# Substitutions at the interface between an antibody Fv and a DUF2007 domain

The surface covered by this antibody Fv is a largely helical face of the DUF2007 domain-containing protein from Negativibacillus massiliensis. Phenylalanine, isoleucine, alanine and methionine side chains form a nonpolar patch there, flanked by polar and charged groups. All structures and binding effects described here are computed predictions, and none has been measured.

Target sequence: MDLVLLCTVPDNFQAEIIVAAMKENNIPVHKRDLGNAGMLNLLRGNSSEGEEIYVPRQDFCKAQEIFQGMGF

Starting design: VH: EVQLVESGGDLVKPGGSLKLSCAASGFTFSNHIMSWVRQTPDKRLEWVATINLEGDESYYPDTVKGRFTISRDNAKNTLYLQMSSLKSEDTAMYYCTRYGVLGPNLRFAIDYWGQGTSVTVSS VL: NIMMTQSPSSLAVSAGEKVTMNCKSSQSLSGNIFLRNNRAWYQQKPGQSPKLLIYWVSNRASGVPDRFTGSGSGTDFTLTISSVQTEDLAVYYCHQLLSFESNTFGGGTKLEIK

Folding the sequences together gives this model.
């Protein structure tokens, strides 16, 4: 298992949009709710109900290009 | 060609129940957030329910929360709306809608509507 | 919740005329800047379902003619048809989608061609 953090977003609505965009581009995606502080990644935005989006390492560069193109 | 075909609309009495279906074709159904939007007799549009890709999260306005349940079967490419405790105010044309991610910046919007199925709630 | 006030409720013009219709949100834009421009326009011709016309304030959906222009900022945004054609007879709805719960349509503008 080799998941890397792609991004952190402030709410589930934005997270679901990103998930839809990644899936349309055939990138597996894992969403994690930030109610669980102290997880094994670098936390950002943990003062609110936020979401973390993880992708396989092999897809990270493609996923990052897609995410940056969305302008979040 | 994207197609969304609603069915199950009927005349029901207040307090009754009804289940709507939406058959999807021409796209990868499991890649799209789906929703129901209704058009009341005065032609106003009102959002009714939204469901995520996996079907494990759903969202409703207060007007229908607790009475309506959106669900999906990704193996059958079908969206559902289970309606209960129906009121006269629920009388409308019910549209199945698809969300897309559009253009080079992948902007999120409803990009396709079905033909609608008519629900009438009256005594 | 956010209300969308759309004006005018109806208008009638001759083919070739310019029309402008407006949509105003009851809530000032604040919070999520990434979604403040998630504003769309839908066209519903008689006997048909709504169709996407404009998304993200000003982006024309595929196949939408250049005569349709969206614009706006803040709480106010506008659909303009530069030279109305007979096939533009429809009701036009604005739409705001800022969250799952802030998913609101305007009341519609009915466009008739004299």

HC and LC denote the binder's heavy and light chains, each numbered sequentially rather than by an antibody scheme. Every step modifies the template, meaning the best design so far.

## Step 1: HC Glu57Thr + HC Phe108Val

HC Glu57, in CDR-H2, hydrogen-bonds to target Asn12 and forms a salt bridge with Lys31, but lies near the like-charged Glu16. HC Phe108, in CDR-H3, rests against target Phe13 and Ile17. Basically, the pair pushes predicted binding downward, and the template is kept.

HC Thr57 only grazes target Asn12, HC Val108 reaches Ile17 alone, and HC Leu53 loses target Val19. Reduced bulk over the nonpolar patch is a plausible cause, although the two effects are not separated.

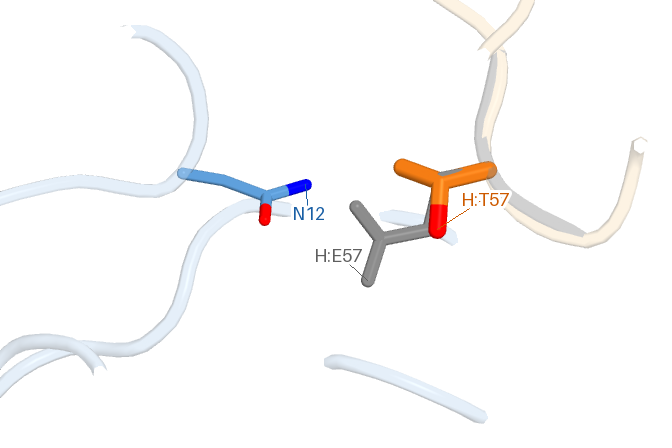
HC Glu57Thr near target Asn12, with the old binder overlaid on the new pose, the old side chain gray, the new one orange and the target blue. Each close-up shows one of several predicted models, with close polar atoms joined by dashes; the text goes by what most predictions agree on, which may be fewer bonds.

## Step 2: HC Glu57Ala

This substitution removes the carboxylate beside target Asn12, Glu16 and Lys31. Our model suggests that it leaves recognition of the target about the same, so the template stands.

Alanine merely brushes target Glu16, and HC Leu53 again loses Val19. Relief of repulsion may offset the lost polar bonds. This tolerance casts suspicion on HC Phe108Val in step 1, without proving it responsible.

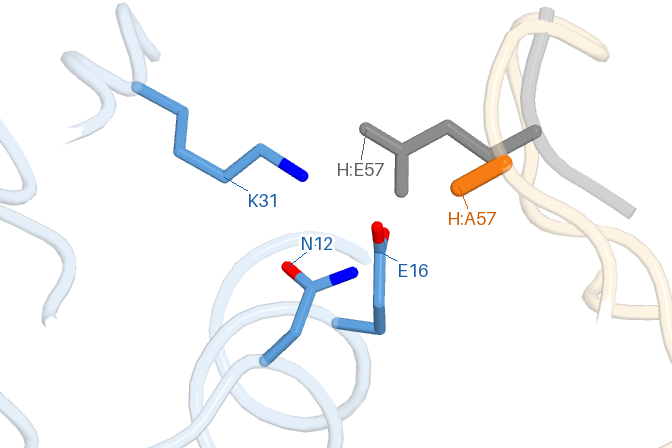
HC Glu57Ala with target Asn12, Glu16 and Lys31.

## Step 3: HC Asn31Tyr + HC Phe108Lys

HC Asn31, in CDR-H1, lies against target Lys23, while HC Phe108 covers Phe13 and Ile17. Predicted binding strength for this variant seems far lower than for the template, and it is discarded.

The complex cannot be modelled reliably, so its contacts are unknown. Burying lysine's charge among nonpolar groups is probably costly, though the larger tyrosine could also interfere.

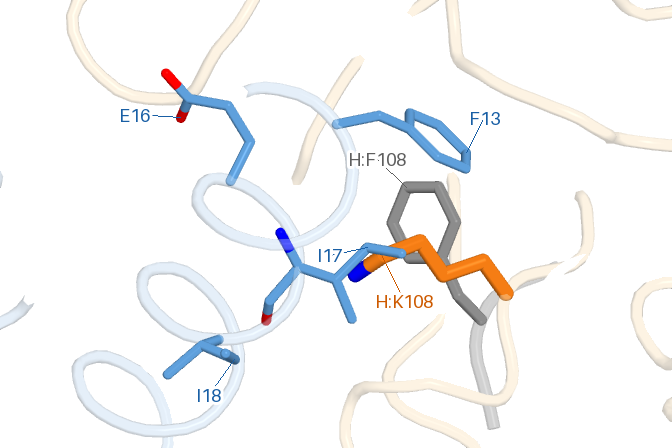
HC Phe108Lys overlaid on the earlier pose, with target Phe13, Glu16, Ile17 and Ile18.

## Step 4: HC Tyr59Phe + LC Asn32Trp

HC Tyr59, in CDR-H2, hydrogen-bonds to target Asn12, and LC Asn32, in CDR-L1, just reaches Gln14. The variant behaves in the prediction as a severely compromised binder and is dropped.

No dependable binding arrangement emerges. Phenylalanine lacks tyrosine's hydrogen-bonding hydroxyl, and tryptophan needs much more room than asparagine, so either might be responsible.

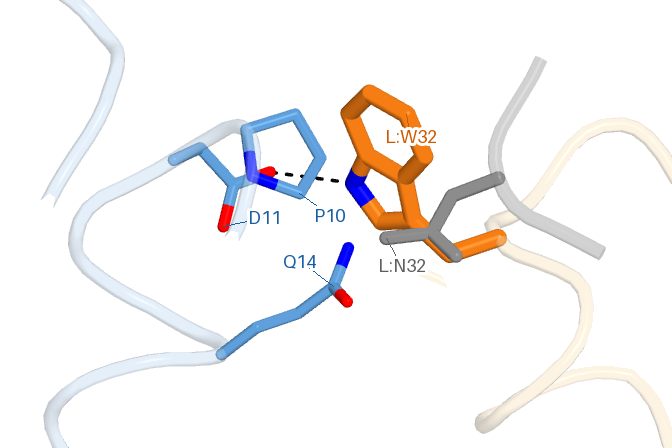
LC Asn32Trp with target Pro10, Asp11 and Gln14.

## Step 5: HC Ser30Pro

HC Ser30, in CDR-H1, makes glancing contact with target Lys23. Basically, proline moves predicted binding neither up nor down, and serine stays.

Proline has no consistent target contact, while LC Asn32 gains a hydrogen bond to target Gln14 without evident benefit. The position seems peripheral enough to tolerate a more constrained backbone.

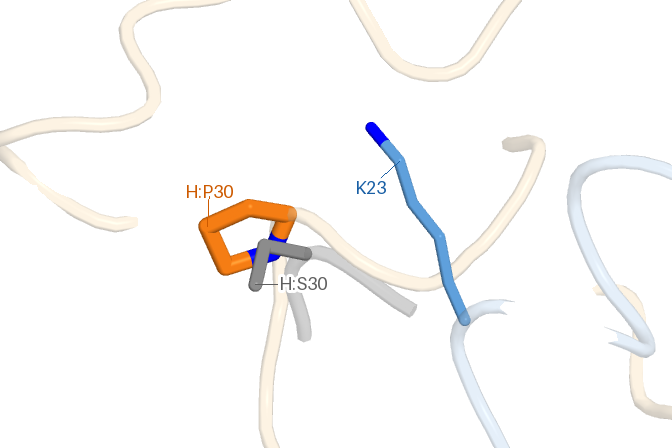
HC Ser30Pro with target Lys23.

## Step 6: HC Leu53Glu + LC Phe100Arg

HC Leu53, in CDR-H2, sits against target Val19, Ala20 and Lys23. LC Phe100, in CDR-L3, meets target Phe13 and Glu16. Our model suggests that these substitutions greatly hinder recognition, and neither is kept.

The variant's placement is uncertain. Both substitutions put charges where hydrophobic side chains were packed, and the cost of stripping water from them may explain the loss.

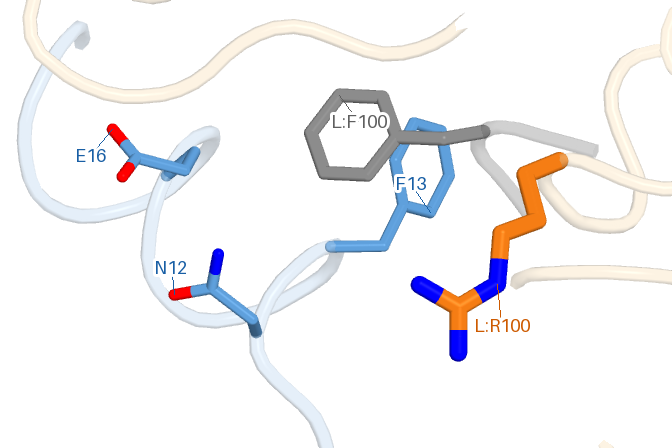
LC Phe100Arg overlaid on the earlier pose, with target Asn12, Phe13 and Glu16.

## Step 7: LC Leu97Glu

LC Leu97, in CDR-L3, contacts target Phe13. Computed binding strength seems roughly level with the template, which remains unchanged.

Glutamate still lies against target Phe13. Its methylene groups may supply that contact while its carboxylate stays in water.

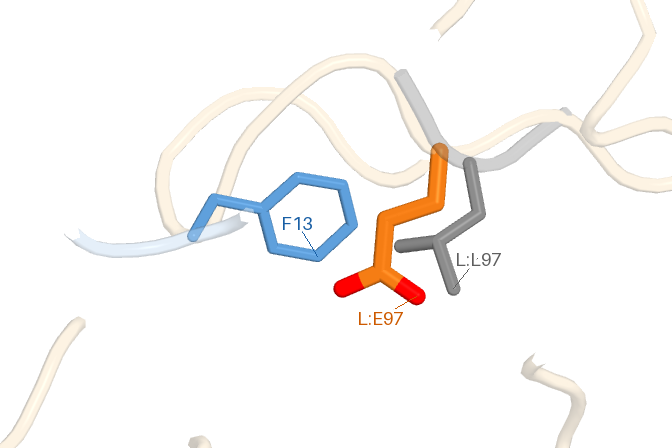
LC Leu97Glu with target Phe13.

## Step 8: HC Glu57His + HC Asn105Val

HC Glu57 bonds with target Asn12 and Lys31, while HC Asn105, in CDR-H3, skims Gly69 and Met70. The modelled variant behaves as a much poorer binder and is set aside.

There are no trustworthy contacts to explain this. Since alanine is tolerated at HC position 57, losing glutamate is unlikely to be sufficient. Histidine may fit badly, or the branched valine may disturb its loop.

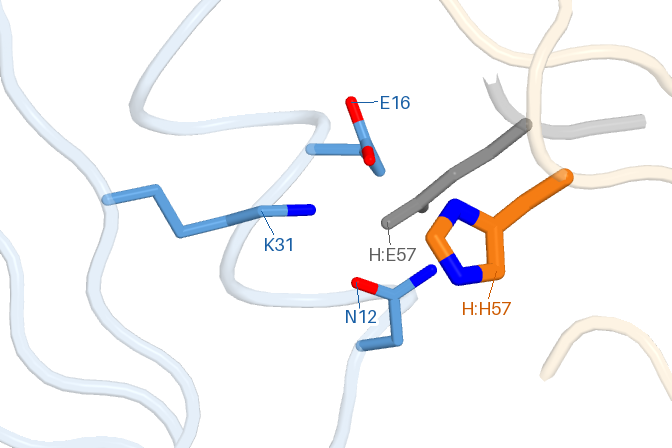
HC Glu57His with target Asn12, Glu16 and Lys31.

## Step 9: HC Asn31Ser + HC Asn52Phe

HC Asn31 touches target Lys23, and HC Asn52, in CDR-H2, nestles against Glu16 and hydrogen-bonds to it. Basically, the pair pushes expected binding sharply downward, so the template is retained.

The prediction does not settle on a reliable complex. Phenylalanine might crowd target Glu16 while depriving it of a hydrogen-bond partner, though a contribution from serine cannot be excluded.

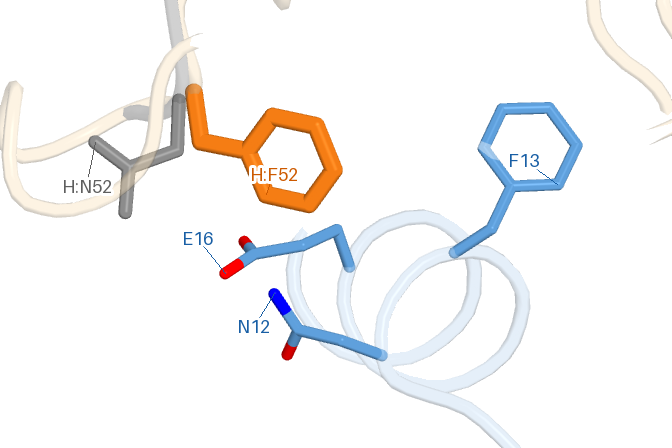
HC Asn52Phe overlaid on the earlier pose, with target Asn12, Phe13 and Glu16.

## Step 10: HC Asn31Glu + HC Phe108Leu

HC Asn31 adjoins target Lys23, and the HC Phe108 ring lies on Phe13 and Ile17. Our model suggests that this pair strongly hinders recognition, and it is rejected.

The new contacts cannot be assigned. Leucine preserves hydrophobicity, so ring size or shape may matter. However, every replacement of HC Phe108 or HC Asn31 comes with a second substitution, leaving the cause unresolved.

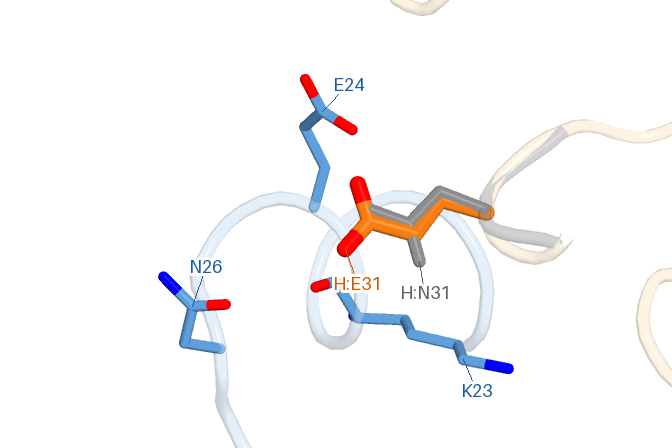
HC Asn31Glu overlaid on the earlier pose, with target Lys23, Glu24 and Asn26.

## Step 11: HC Glu57Arg + LC Phe34Tyr

HC Glu57 engages target Asn12 and Lys31 close to Glu16. LC Phe34, in CDR-L1, rests on the target's terminal Gly71 and Phe72. Predicted binding strength seems higher than for the template, and this variant replaces it.

Arginine lies against target Asn12 and forms salt bridges with Asp33 and Glu51, despite nearing the positive Lys31. Tyrosine contacts target Ile17 and Phe72. Reaching the acidic groups, extending onto the nonpolar patch, or both could account for the gain.

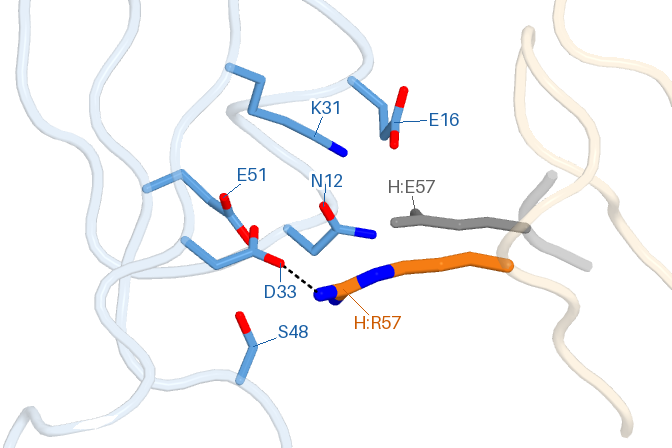
HC Glu57Arg with target Asn12, Glu16, Lys31, Asp33 and Glu51.

## Step 12: LC Leu97Phe

LC Leu97 still touches target Phe13 in the new template. The variant behaves computationally as a roughly equivalent binder and is not adopted.

Phenylalanine keeps the same partner. With leucine, glutamate and phenylalanine all accepted, this contact appears to depend little on side-chain chemistry.

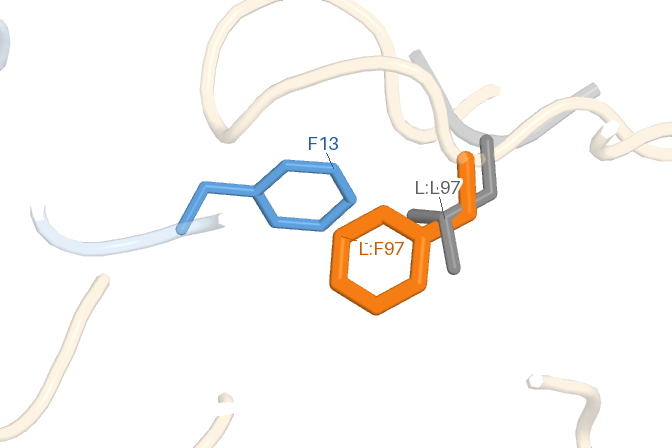
LC Leu97Phe with target Phe13.

## Step 13: HC His32Ser + LC Asn32Phe

HC His32, in CDR-H1, lightly contacts target Glu24, as LC Asn32 does Gln14. Basically, the pair pushes modelled binding downward and is dropped.

Serine has no stable target contact, and phenylalanine only grazes target Gln14. HC Leu106 gains target Ile66 and LC Leu35 gains Ile17, but LC Phe100 loses Glu16. These mixed shifts do not clearly explain the decline. Taken with step 4, the result may indicate that aromatic bulk suits LC position 32 poorly.

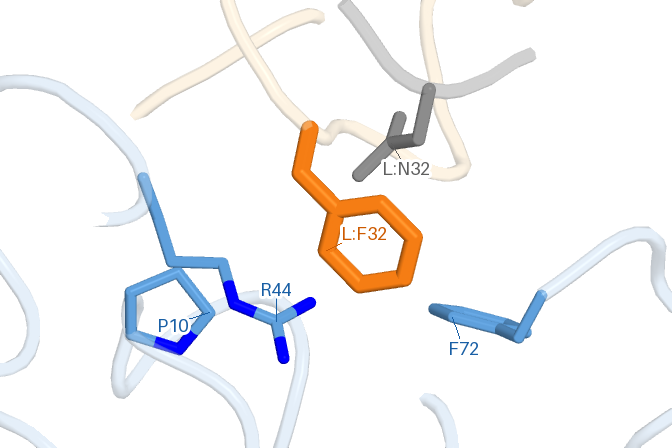
LC Asn32Phe with target Pro10, Arg44 and Phe72, the old binder overlaid on the new pose.

## Step 14: HC Leu106Asp + LC Phe100Leu

HC Leu106, in CDR-H3, contacts target Ala21 and Met70, while LC Phe100 meets Phe13 and Glu16. Our model suggests that the pair hinders recognition, so the template stands.

Both new residues keep those partners, and HC Val101 gains target Ala20. Contact alone need not be favorable: aspartate probably matches its nonpolar neighbors poorly, and leucine offers less surface than phenylalanine.

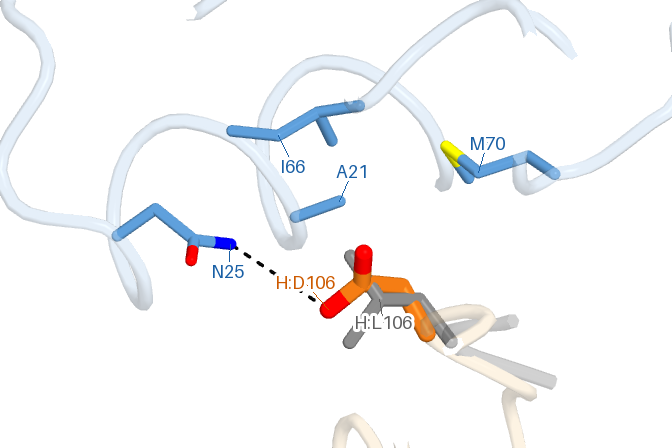
HC Leu106Asp with target Ala21, Asn25, Ile66 and Met70.

## Step 15: HC Val101Phe

In the template, HC Val101 of CDR-H3 touches target Ala21 and Glu24. The variant is predicted to behave as an improved binder and is carried forward.

Phenylalanine spans target Ile17, Ala20 and Ala21, and HC Ile33 also gains Ala20. The small alanines probably leave room for a broad ring to cover the helix. This apparently outweighs what is lost: the HC Asn105 hydrogen bond to the target Gly69 backbone, and the contacts of HC Leu106 with Ala21 and HC Phe108 with Phe13.

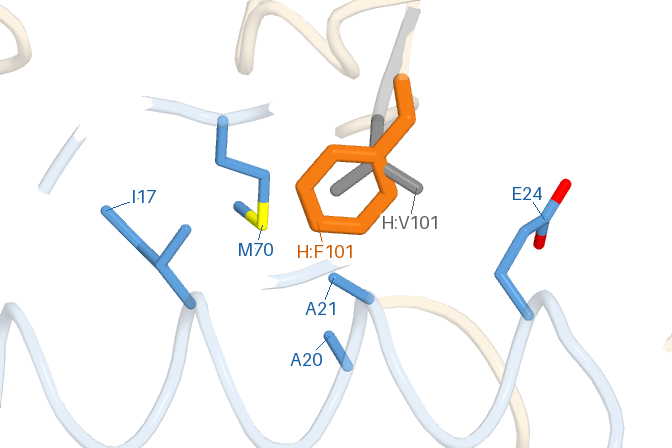
HC Val101Phe with target Ile17, Ala20, Ala21, Glu24 and Met70.

## The resulting design

The best design carries HC Glu57Arg + HC Val101Phe + LC Phe34Tyr. It is predicted to bind far better than the starting design, with a confidently modelled interface.

Final sequence: VH: EVQLVESGGDLVKPGGSLKLSCAASGFTFSNHIMSWVRQTPDKRLEWVATINLEGDRSYYPDTVKGRFTISRDNAKNTLYLQMSSLKSEDTAMYYCTRYGFLGPNLRFAIDYWGQGTSVTVSS VL: NIMMTQSPSSLAVSAGEKVTMNCKSSQSLSGNIYLRNNRAWYQQKPGQSPKLLIYWVSNRASGVPDRFTGSGSGTDFTLTISSVQTEDLAVYYCHQLLSFESNTFGGGTKLEIK

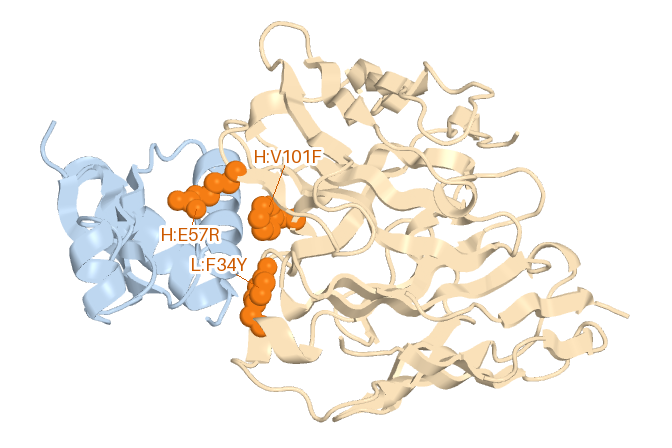
The final complex, with the target pale blue, the binder pale orange and side chains differing from the start as orange spheres.

## What this target wants from a binder

The predictions favor broad nonpolar coverage of target Phe13, Ile17, Ala20, Ala21 and Met70. Phenylalanine at HC 101 has the clearest support, because it is tested alone. Paired substitutions suggest keeping phenylalanine at HC 108 and LC 100, and leucine at HC 53 and HC 106.

Around that patch, the favored design pairs HC Asn52 with target Glu16, HC Glu54 with Lys23, HC Arg107 with the Met70 backbone, and LC Asn32 with Gln14. HC Arg57, reaching target Asp33, and LC Tyr34, covering Ile17, Met70 and Phe72, are supported only as a pair. HC 30 and LC 97 tolerate the replacements tried without benefit.

Although the evidence comes from paired substitutions, the predictions argue against charged or smaller residues at the main hydrophobic positions, and against aromatic bulk in place of HC Asn52 or LC Asn32.